Biochemist: An arginine sits on a strand of our target, a bacterial thioredoxin-like fold domain-containing protein, right beside a glutamate.

The target sequence is: MRHKLEIYVADDCPTCTETVNLANIIVNRYANLDVDLINLNNPDTICPDNVFAVPTFIYNERIIFLGNPSLQELDAYFWETGDP

The starting antibody Fv is: VH: EVKLHQSGAELVNPGASVKISCKAPGYTSTTSLIEWVKQRPGHGLEWIGEISLRTGYTNYNEKFKDKATFTADTSSNTAYMQLSSLTSDDSAVYYCAKTNFIYWGQGTTVTVSS VL: DIELTQSPSSMYASLGERVTITCKASQDVGGLLNWFQQKPGKSPKTLIYHAARLNDGVPSRFSGSGSGQDYSLIISSLEFEDMGIYYCLQEKRLPLTFGGGTKLELK

The two are predicted to dock like this:
């Protein structure tokens, strides 16, 4: 089973353009991640109980970033955990 | 609002095992992780590990991987922690917590007799 | 593992005093830091989550601040009911780790 990365964004979010670009980079960089970019303005979306701001990055049910990480922070996180 | 409910206190012999339960309120959420925490006087709070009530996925603190075993019953929304090969060092209060530790159980005291 | 160093380990303070408790992480925890209060014989009570968000039902005299490696819990005006032990917790990396605690006593 692939590990899941959920990335929460919204329409009125100034930094979320960067978030969309970062999601595309992540998809290409980490082959074993199932990456979902989730817009909270979508009426079909259920906002998790622990998401109070965007962007928020959730890896396997656990928040790992509040706000956009750098590429170095992404590499450090996944390299140190031994995950994809 | 219903909070996490843990099973009652245990008095057990050295070498035995004990199984602690933690019942969460039933609701649909992407945050199904149950955290387990040990507290001994003079040793502060220690994270034992976690289990997802939705998937059964577990993460253990390496320190406790040979001591604790997590299971879950999705139908009753209940997580379990079994502690094995009990010694006096295992005498502690054990807590469960949920939703980034926003919700805590009431604690379960385990006393290992000498 | 990420180590959390709380300061002070214990303190005395007077009613109405402003109290500041700090938590220093050995690595950047990105705001994934919680504060708890624990009274004797009780389970921990979450005061602050995500560095600065006040939990429901917690008095507004409590606040949190900080980023990166440096975080603070602030009680703007100490009340008698605020006596107890305060802990920080990081949720950035497994294993999750707690600070050593700060015991707050009435002067």

Structural biologist: That is Arg62, next to Glu61. H: and L: mark the antibody's heavy and light chains, each numbered sequentially; unprefixed residues are the target's. All structures and effects here come from computation, not experiment.

Biochemist: The first candidate is H:E50D, in CDR-H2, where the glutamate forms a salt bridge with Arg62.

Structural biologist: Predicted affinity rises, making this the incumbent, the best design so far. Aspartate keeps the bridge, H:Ile102 gains Phe52, and L:Leu96 loosens from Arg62. The shorter acid may simply fit better.

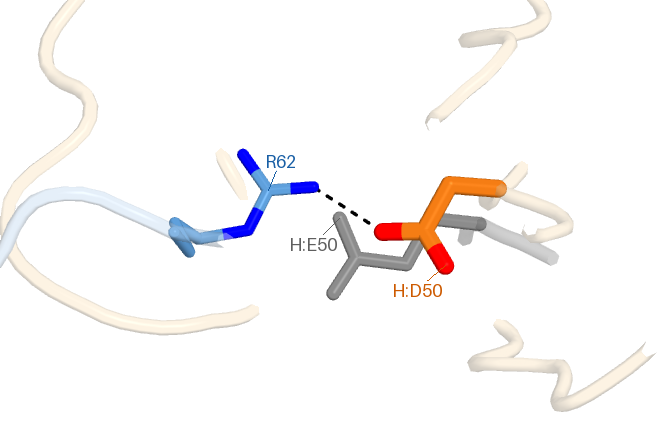
H:E50D beside Arg62, with the old side chain gray, the new one orange and target residues blue. These views use one predicted model apiece and draw its polar contacts as dashes; the discussion ignores those that don't recur across predictions.

Biochemist: Next come H:Y57R, L:G31L and L:K92R. The tyrosine has no steady contact, the glycine grazes Leu66, and the lysine hydrogen-bonds to Ile64's backbone.

Structural biologist: The set is computed to be favorable and carries forward. H:Arg57 reaches Asn60, L:Leu31 still only grazes Leu66, and L:Arg92 keeps the bond while adding Phe65. The arginines' reach plausibly helps, though neither is tested alone.

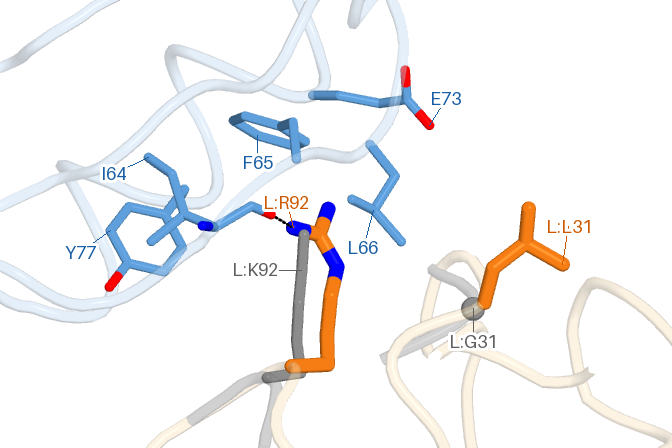
L:K92R and L:G31L near Ile64, Phe65, Leu66, Glu73 and Tyr77.

Biochemist: What about H:E35Q, H:R57V and L:L32N? The old residues bridge Arg62, touch Asn60, and rest on Ile63, Ile64 and Leu66, respectively.

Structural biologist: Predicted affinity falls sharply. H:Gln35 hardly meets Arg62, L:Glu91 also loses its bridge there, and H:Val57 makes no lasting contact. L:Asn32 trades hydrophobic packing for a bond to Ile63's backbone. Lost charge pairing and lost packing could both matter.

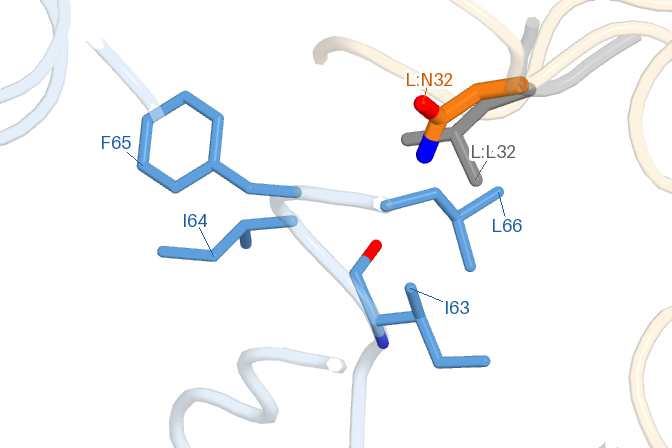
L:L32N against Ile63, Ile64, Phe65 and Leu66.

Biochemist: Consider H:R54L, H:T99P, H:N100V and L:E91V. H:Arg54 pairs with Glu61 and L:Glu91 with Arg62; in CDR-H3, H:Thr99 touches Asp49 and Asn50, and H:Asn100 hydrogen-bonds to Asn50.

Structural biologist: This is computed to be strongly unfavorable. No reliable binding arrangement emerges, so I can only suspect that nonpolar side chains suit these polar partners poorly.

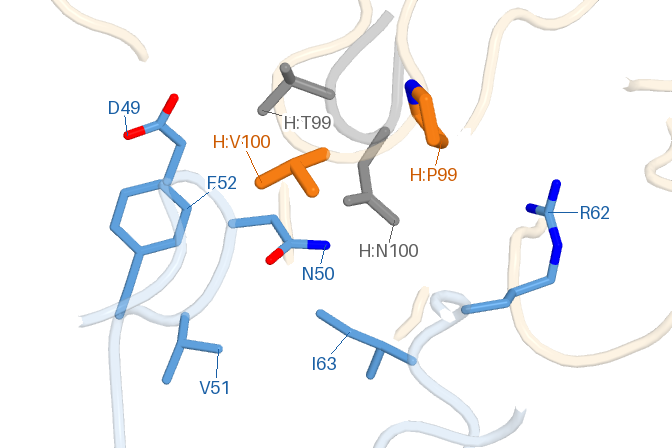
H:N100V and H:T99P, overlaid on the earlier pose, near Asp49, Asn50 and Phe52.

Biochemist: And H:T31A, L:L32Y and L:R53Y? The threonine contacts Asp49 and Asn50, the leucine covers the Ile63 patch, and the arginine lies against Phe52, bonding to its backbone.

Structural biologist: There is a steep fall in predicted affinity, again without a trustworthy pose. Tyrosine might crowd the leucine's patch, but that is conjecture.

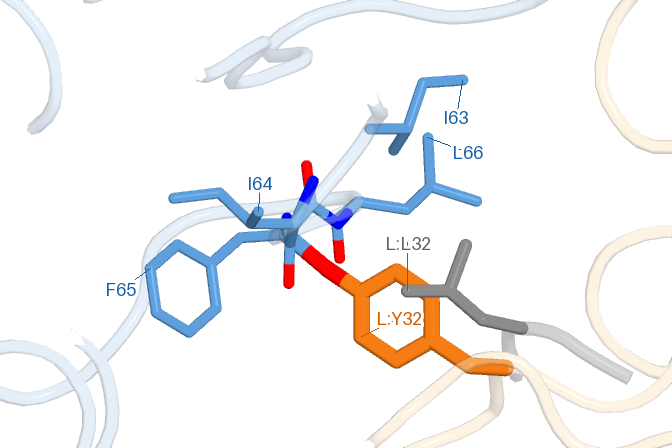
L:L32Y with Ile63, Ile64, Phe65 and Leu66.

Biochemist: Take H:D50Y, L:R53I and L:L94F, replacing an Arg62 bridge, that Phe52 contact, and a leucine lying against Arg62.

Structural biologist: They are computed to be unfavorable. Both new rings touch Arg62, and isoleucine retains Phe52 without the backbone bond. Packing apparently cannot replace the polar interactions.

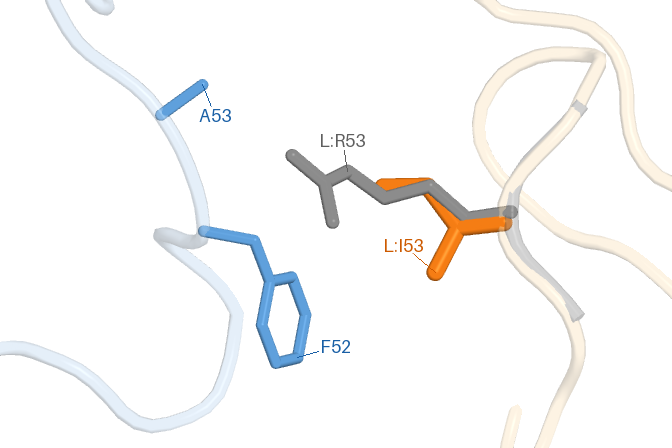
L:R53I beside Phe52 and Ala53.

Biochemist: What does L:G30R do alone? This CDR-L1 glycine just brushes Leu66.

Structural biologist: Predicted affinity is essentially unchanged, so the incumbent stays. Arginine bridges Glu73, lies on Phe65 and bonds to the backbones of Leu66 and Asn68, while H:Asn100 loses packing on Asn50. More contacts need not mean a net gain.

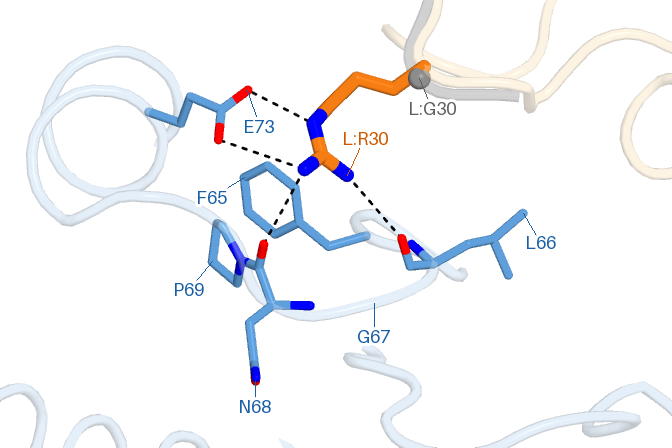
L:G30R near Phe65, Leu66, Asn68 and Glu73.

Biochemist: Now H:S29Y, H:E35W, H:R54N and H:R57S. The serine skims Asp49; the others engage Arg62, Glu61 and Asn60, respectively.

Structural biologist: Predicted affinity falls. Tyrosine skims Asp49 too, tryptophan scarcely reaches Arg62, and both arginines' replacements lose contact. L:Glu91's bridge also goes, so weaker charge pairing is a likely cause.

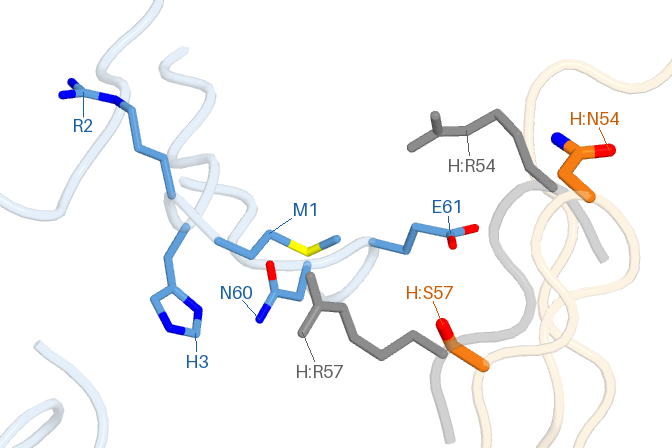
H:R57S and H:R54N near Arg2, His3, Asn60 and Glu61.

Biochemist: How about H:S52K, L:R92L and L:L96A? The serine hydrogen-bonds to Glu61, the arginine holds Ile64's backbone and Phe65, and the leucine brushes Arg62.

Structural biologist: The combination is computed to be very unfavorable. Lysine bridges Glu61, L:Leu92 touches Ile64 and Tyr77 without the backbone bond, and alanine loses contact. CDR-H1 contacts shift around Pro48 and Asp49, perhaps because lysine needs more room.

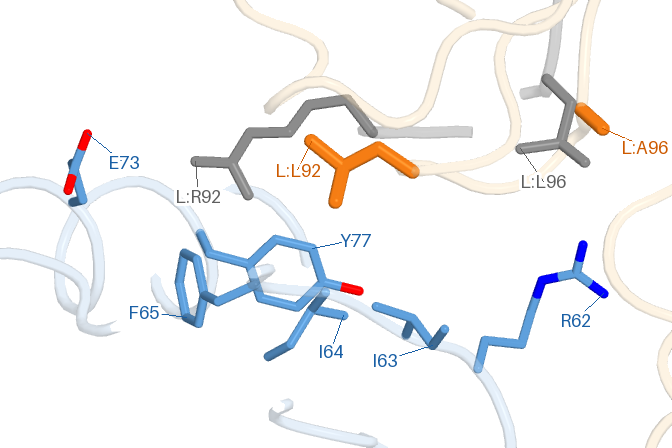
L:R92L and L:L96A near Arg62, Ile64, Phe65 and Tyr77.

Biochemist: Then L:L94I, at the CDR-L3 leucine resting on Arg62?

Structural biologist: It is computed to be neutral and is not kept. Isoleucine draws back from Arg62 while L:Leu96 closes in, possibly compensating.

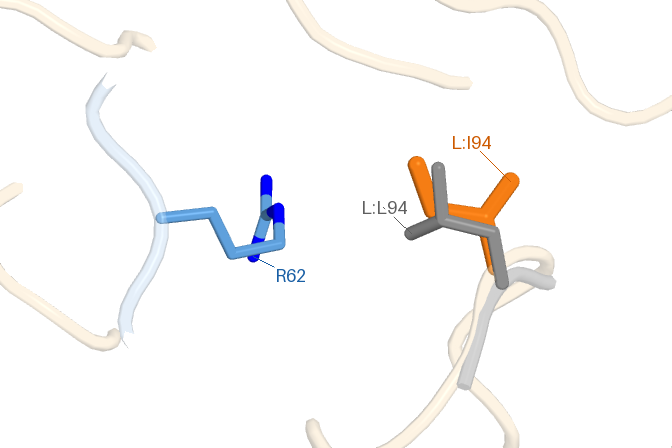
L:L94I beside Arg62.

Biochemist: And L:Y49E, where a framework tyrosine leans on Phe52?

Structural biologist: Predicted affinity holds about level, and the incumbent stands. Glutamate only grazes Phe52, and hydrogen bonds to Asp49, Phe52 and Ile64 lapse elsewhere, while L:Leu96 gains Arg62. The ring seems dispensable.

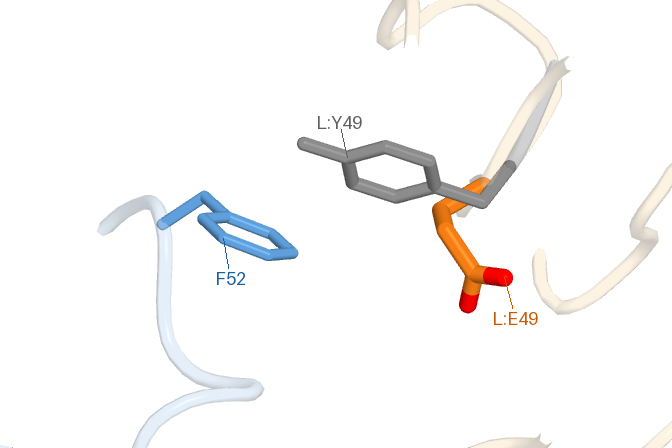
L:Y49E beside Phe52.

Biochemist: Next are H:S32A, H:D50E, H:S52I and L:D28G. H:Ser32 brushes Glu61, H:Asp50 bridges Arg62, H:Ser52 bonds to Glu61, and L:Asp28 sits near the like-charged Glu73.

Structural biologist: Predicted affinity falls a long way. Alanine still brushes Glu61, glutamate keeps the bridge, and glycine removes the like-charge pairing. Isoleucine presses on Asn60 and Glu61 without hydrogen bonding, and packing on Asn50 thins. Bulk at H:52 and undoing H:E50D are both suspects.

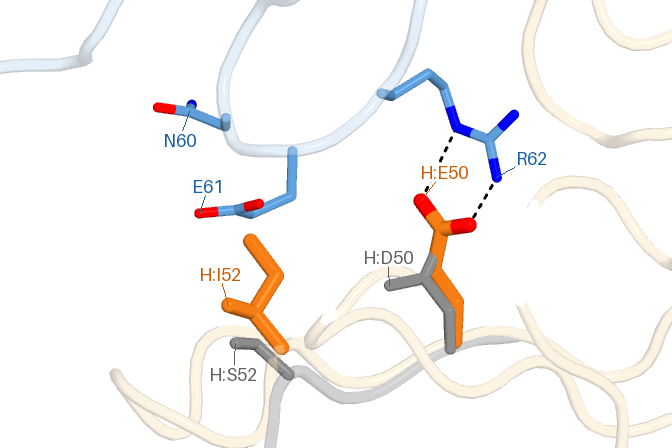
H:S52I and H:D50E near Asn60, Glu61 and Arg62.

Biochemist: What of H:S52R by itself, replacing that serine bonded to Glu61?

Structural biologist: It is computed to be unfavorable. Arginine bonds to Asn60's backbone but brings positive charge near Arg62. CDR-H1 gains bonds to Glu61, yet H:Asn100 releases Asn50. Together with the lysine and isoleucine candidates, this suggests a small residue belongs here.

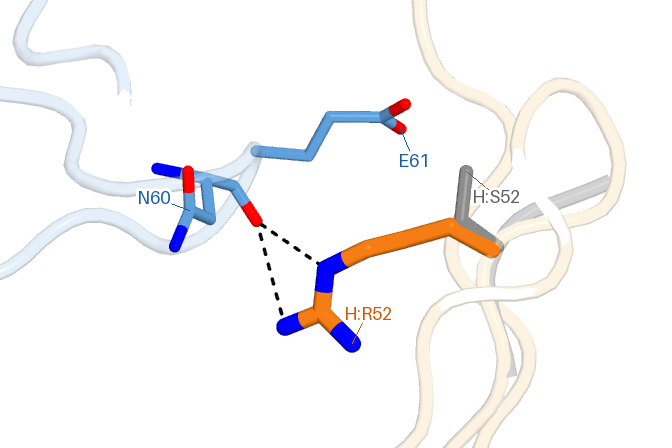
H:S52R beside Asn60 and Glu61.

Biochemist: Consider H:R54Q, L:R53K and L:L96K, whose old residues bridge Glu61, hold Phe52 and brush Arg62, respectively.

Structural biologist: Here predicted affinity falls. Glutamine barely reaches Glu61, L:Lys53 leaves Phe52, and both H:Glu35 and H:Asp50 lose Arg62. L:Lys96, only grazing Arg62, may compete for those acids.

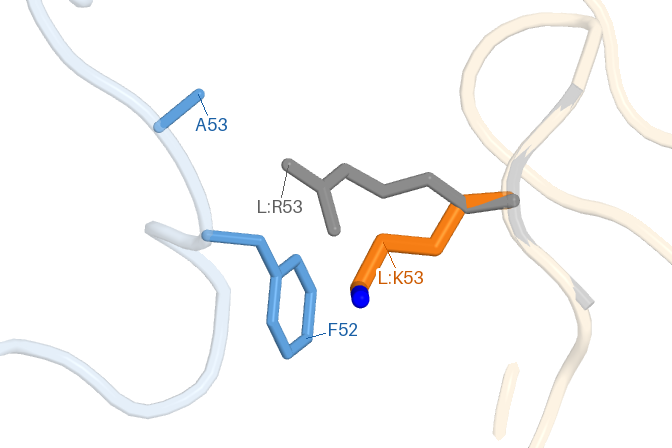
L:R53K near Phe52 and Ala53.

Biochemist: Now H:T55S and H:N100S, together with L:G30R and L:Y49E. The threonine skims Glu61, the asparagine bonds to Asn50, the glycine brushes Leu66, and the tyrosine meets Phe52.

Structural biologist: Predicted affinity rises, giving a new incumbent. H:Ser55 remains peripheral, H:Ser100 keeps Asn50, L:Arg30 engages Phe65 and Glu73, and L:Glu49 touches Phe52. H:Thr30 releases Pro48 and Asp49, while H:Ser32, H:Ile102 and H:Tyr103 gain Glu61, Asn50 and Asp49, respectively. Each light-chain edit is neutral alone, so the serines or the combination may be responsible.

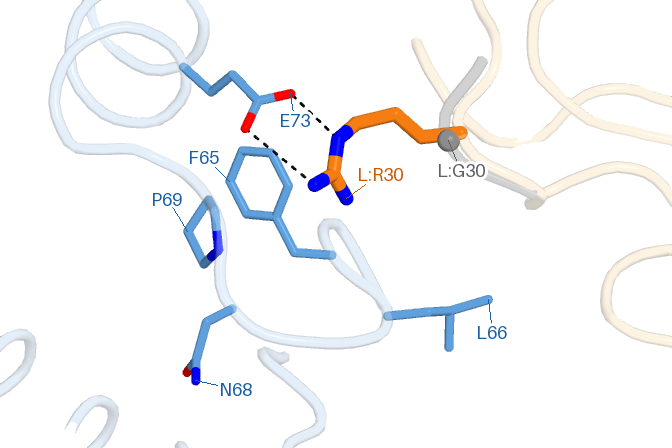
L:G30R near Phe65, Leu66, Asn68 and Glu73.

Biochemist: From there, H:T30A, H:D50L, L:E49T and L:R53K? The threonine lightly touches Tyr8, Ile46, Pro48 and Glu61, the aspartate bridges Arg62, and both light-chain residues contact Phe52.

Structural biologist: They are computed to be unfavorable. Alanine settles on Pro48 and lysine keeps Phe52, but L:Thr49 and H:Leu50 barely reach their partners, and H:Arg57 loses a bond to Arg2's backbone. The missing Arg62 bridge is a plausible cause.

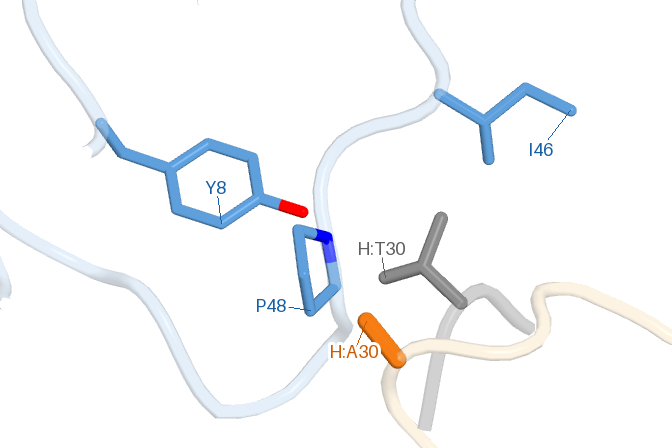
H:T30A near Tyr8, Ile46 and Pro48.

Biochemist: And H:S29N, H:T31A and L:E91R? The serine has no stable contact, the threonine skims Pro48, Asn50 and Glu61, and the glutamate bridges Arg62.

Structural biologist: Predicted affinity falls heavily. H:Asn29 and H:Ala31 gain backbone bonds to Asp49, but L:Arg91 abandons Arg62, H:Ser100 loses its Asn50 bond, and H:Ser32 its backbone bond to Glu61. Charge reversal beside Arg62 probably outweighs the gains.

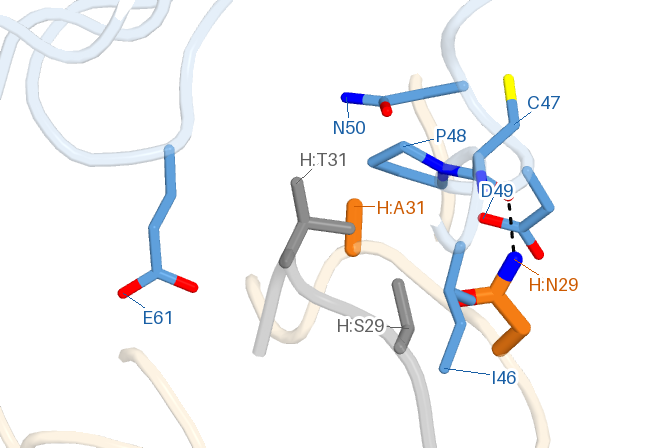
H:T31A and H:S29N near Ile46, Pro48, Asp49 and Asn50.

Biochemist: Which design is best overall?

Structural biologist: The one carrying H:E50D, H:T55S, H:Y57R, H:N100S, L:G30R, L:G31L, L:Y49E and L:K92R. Its interface is confidently modelled, with predicted affinity far above the start.

Its sequence is: VH: EVKLHQSGAELVNPGASVKISCKAPGYTSTTSLIEWVKQRPGHGLEWIGDISLRSGRTNYNEKFKDKATFTADTSSNTAYMQLSSLTSDDSAVYYCAKTSFIYWGQGTTVTVSS VL: DIELTQSPSSMYASLGERVTITCKASQDVRLLLNWFQQKPGKSPKTLIEHAARLNDGVPSRFSGSGSGQDYSLIISSLEFEDMGIYYCLQERRLPLTFGGGTKLELK

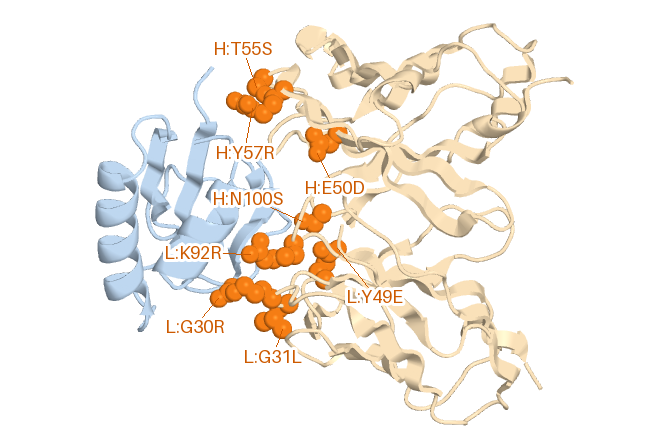
The final complex, target pale blue and binder pale orange, with side chains changed from the start as orange spheres.

Biochemist: So what does this target want?

Structural biologist: The predictions favor acids around Arg62, at H:35, H:50 and L:91, with aspartate at H:50. For Glu61 they favor small, polar H:Ser52 alongside H:Arg54, with H:Arg57 reaching Asn60. L:Leu32 covers Ile63, Ile64 and Leu66, L:Arg53 lies on Phe52, and polar CDR-H3 side chains meet Asp49 and Asn50. L:94 and L:49 tolerate some change.

They disfavor bulk at H:52, removing the acids around Arg62, and adding positive charge beside it. Most of these preferences rest on combined edits, so they are firmest for H:50 and H:52, where single edits support them.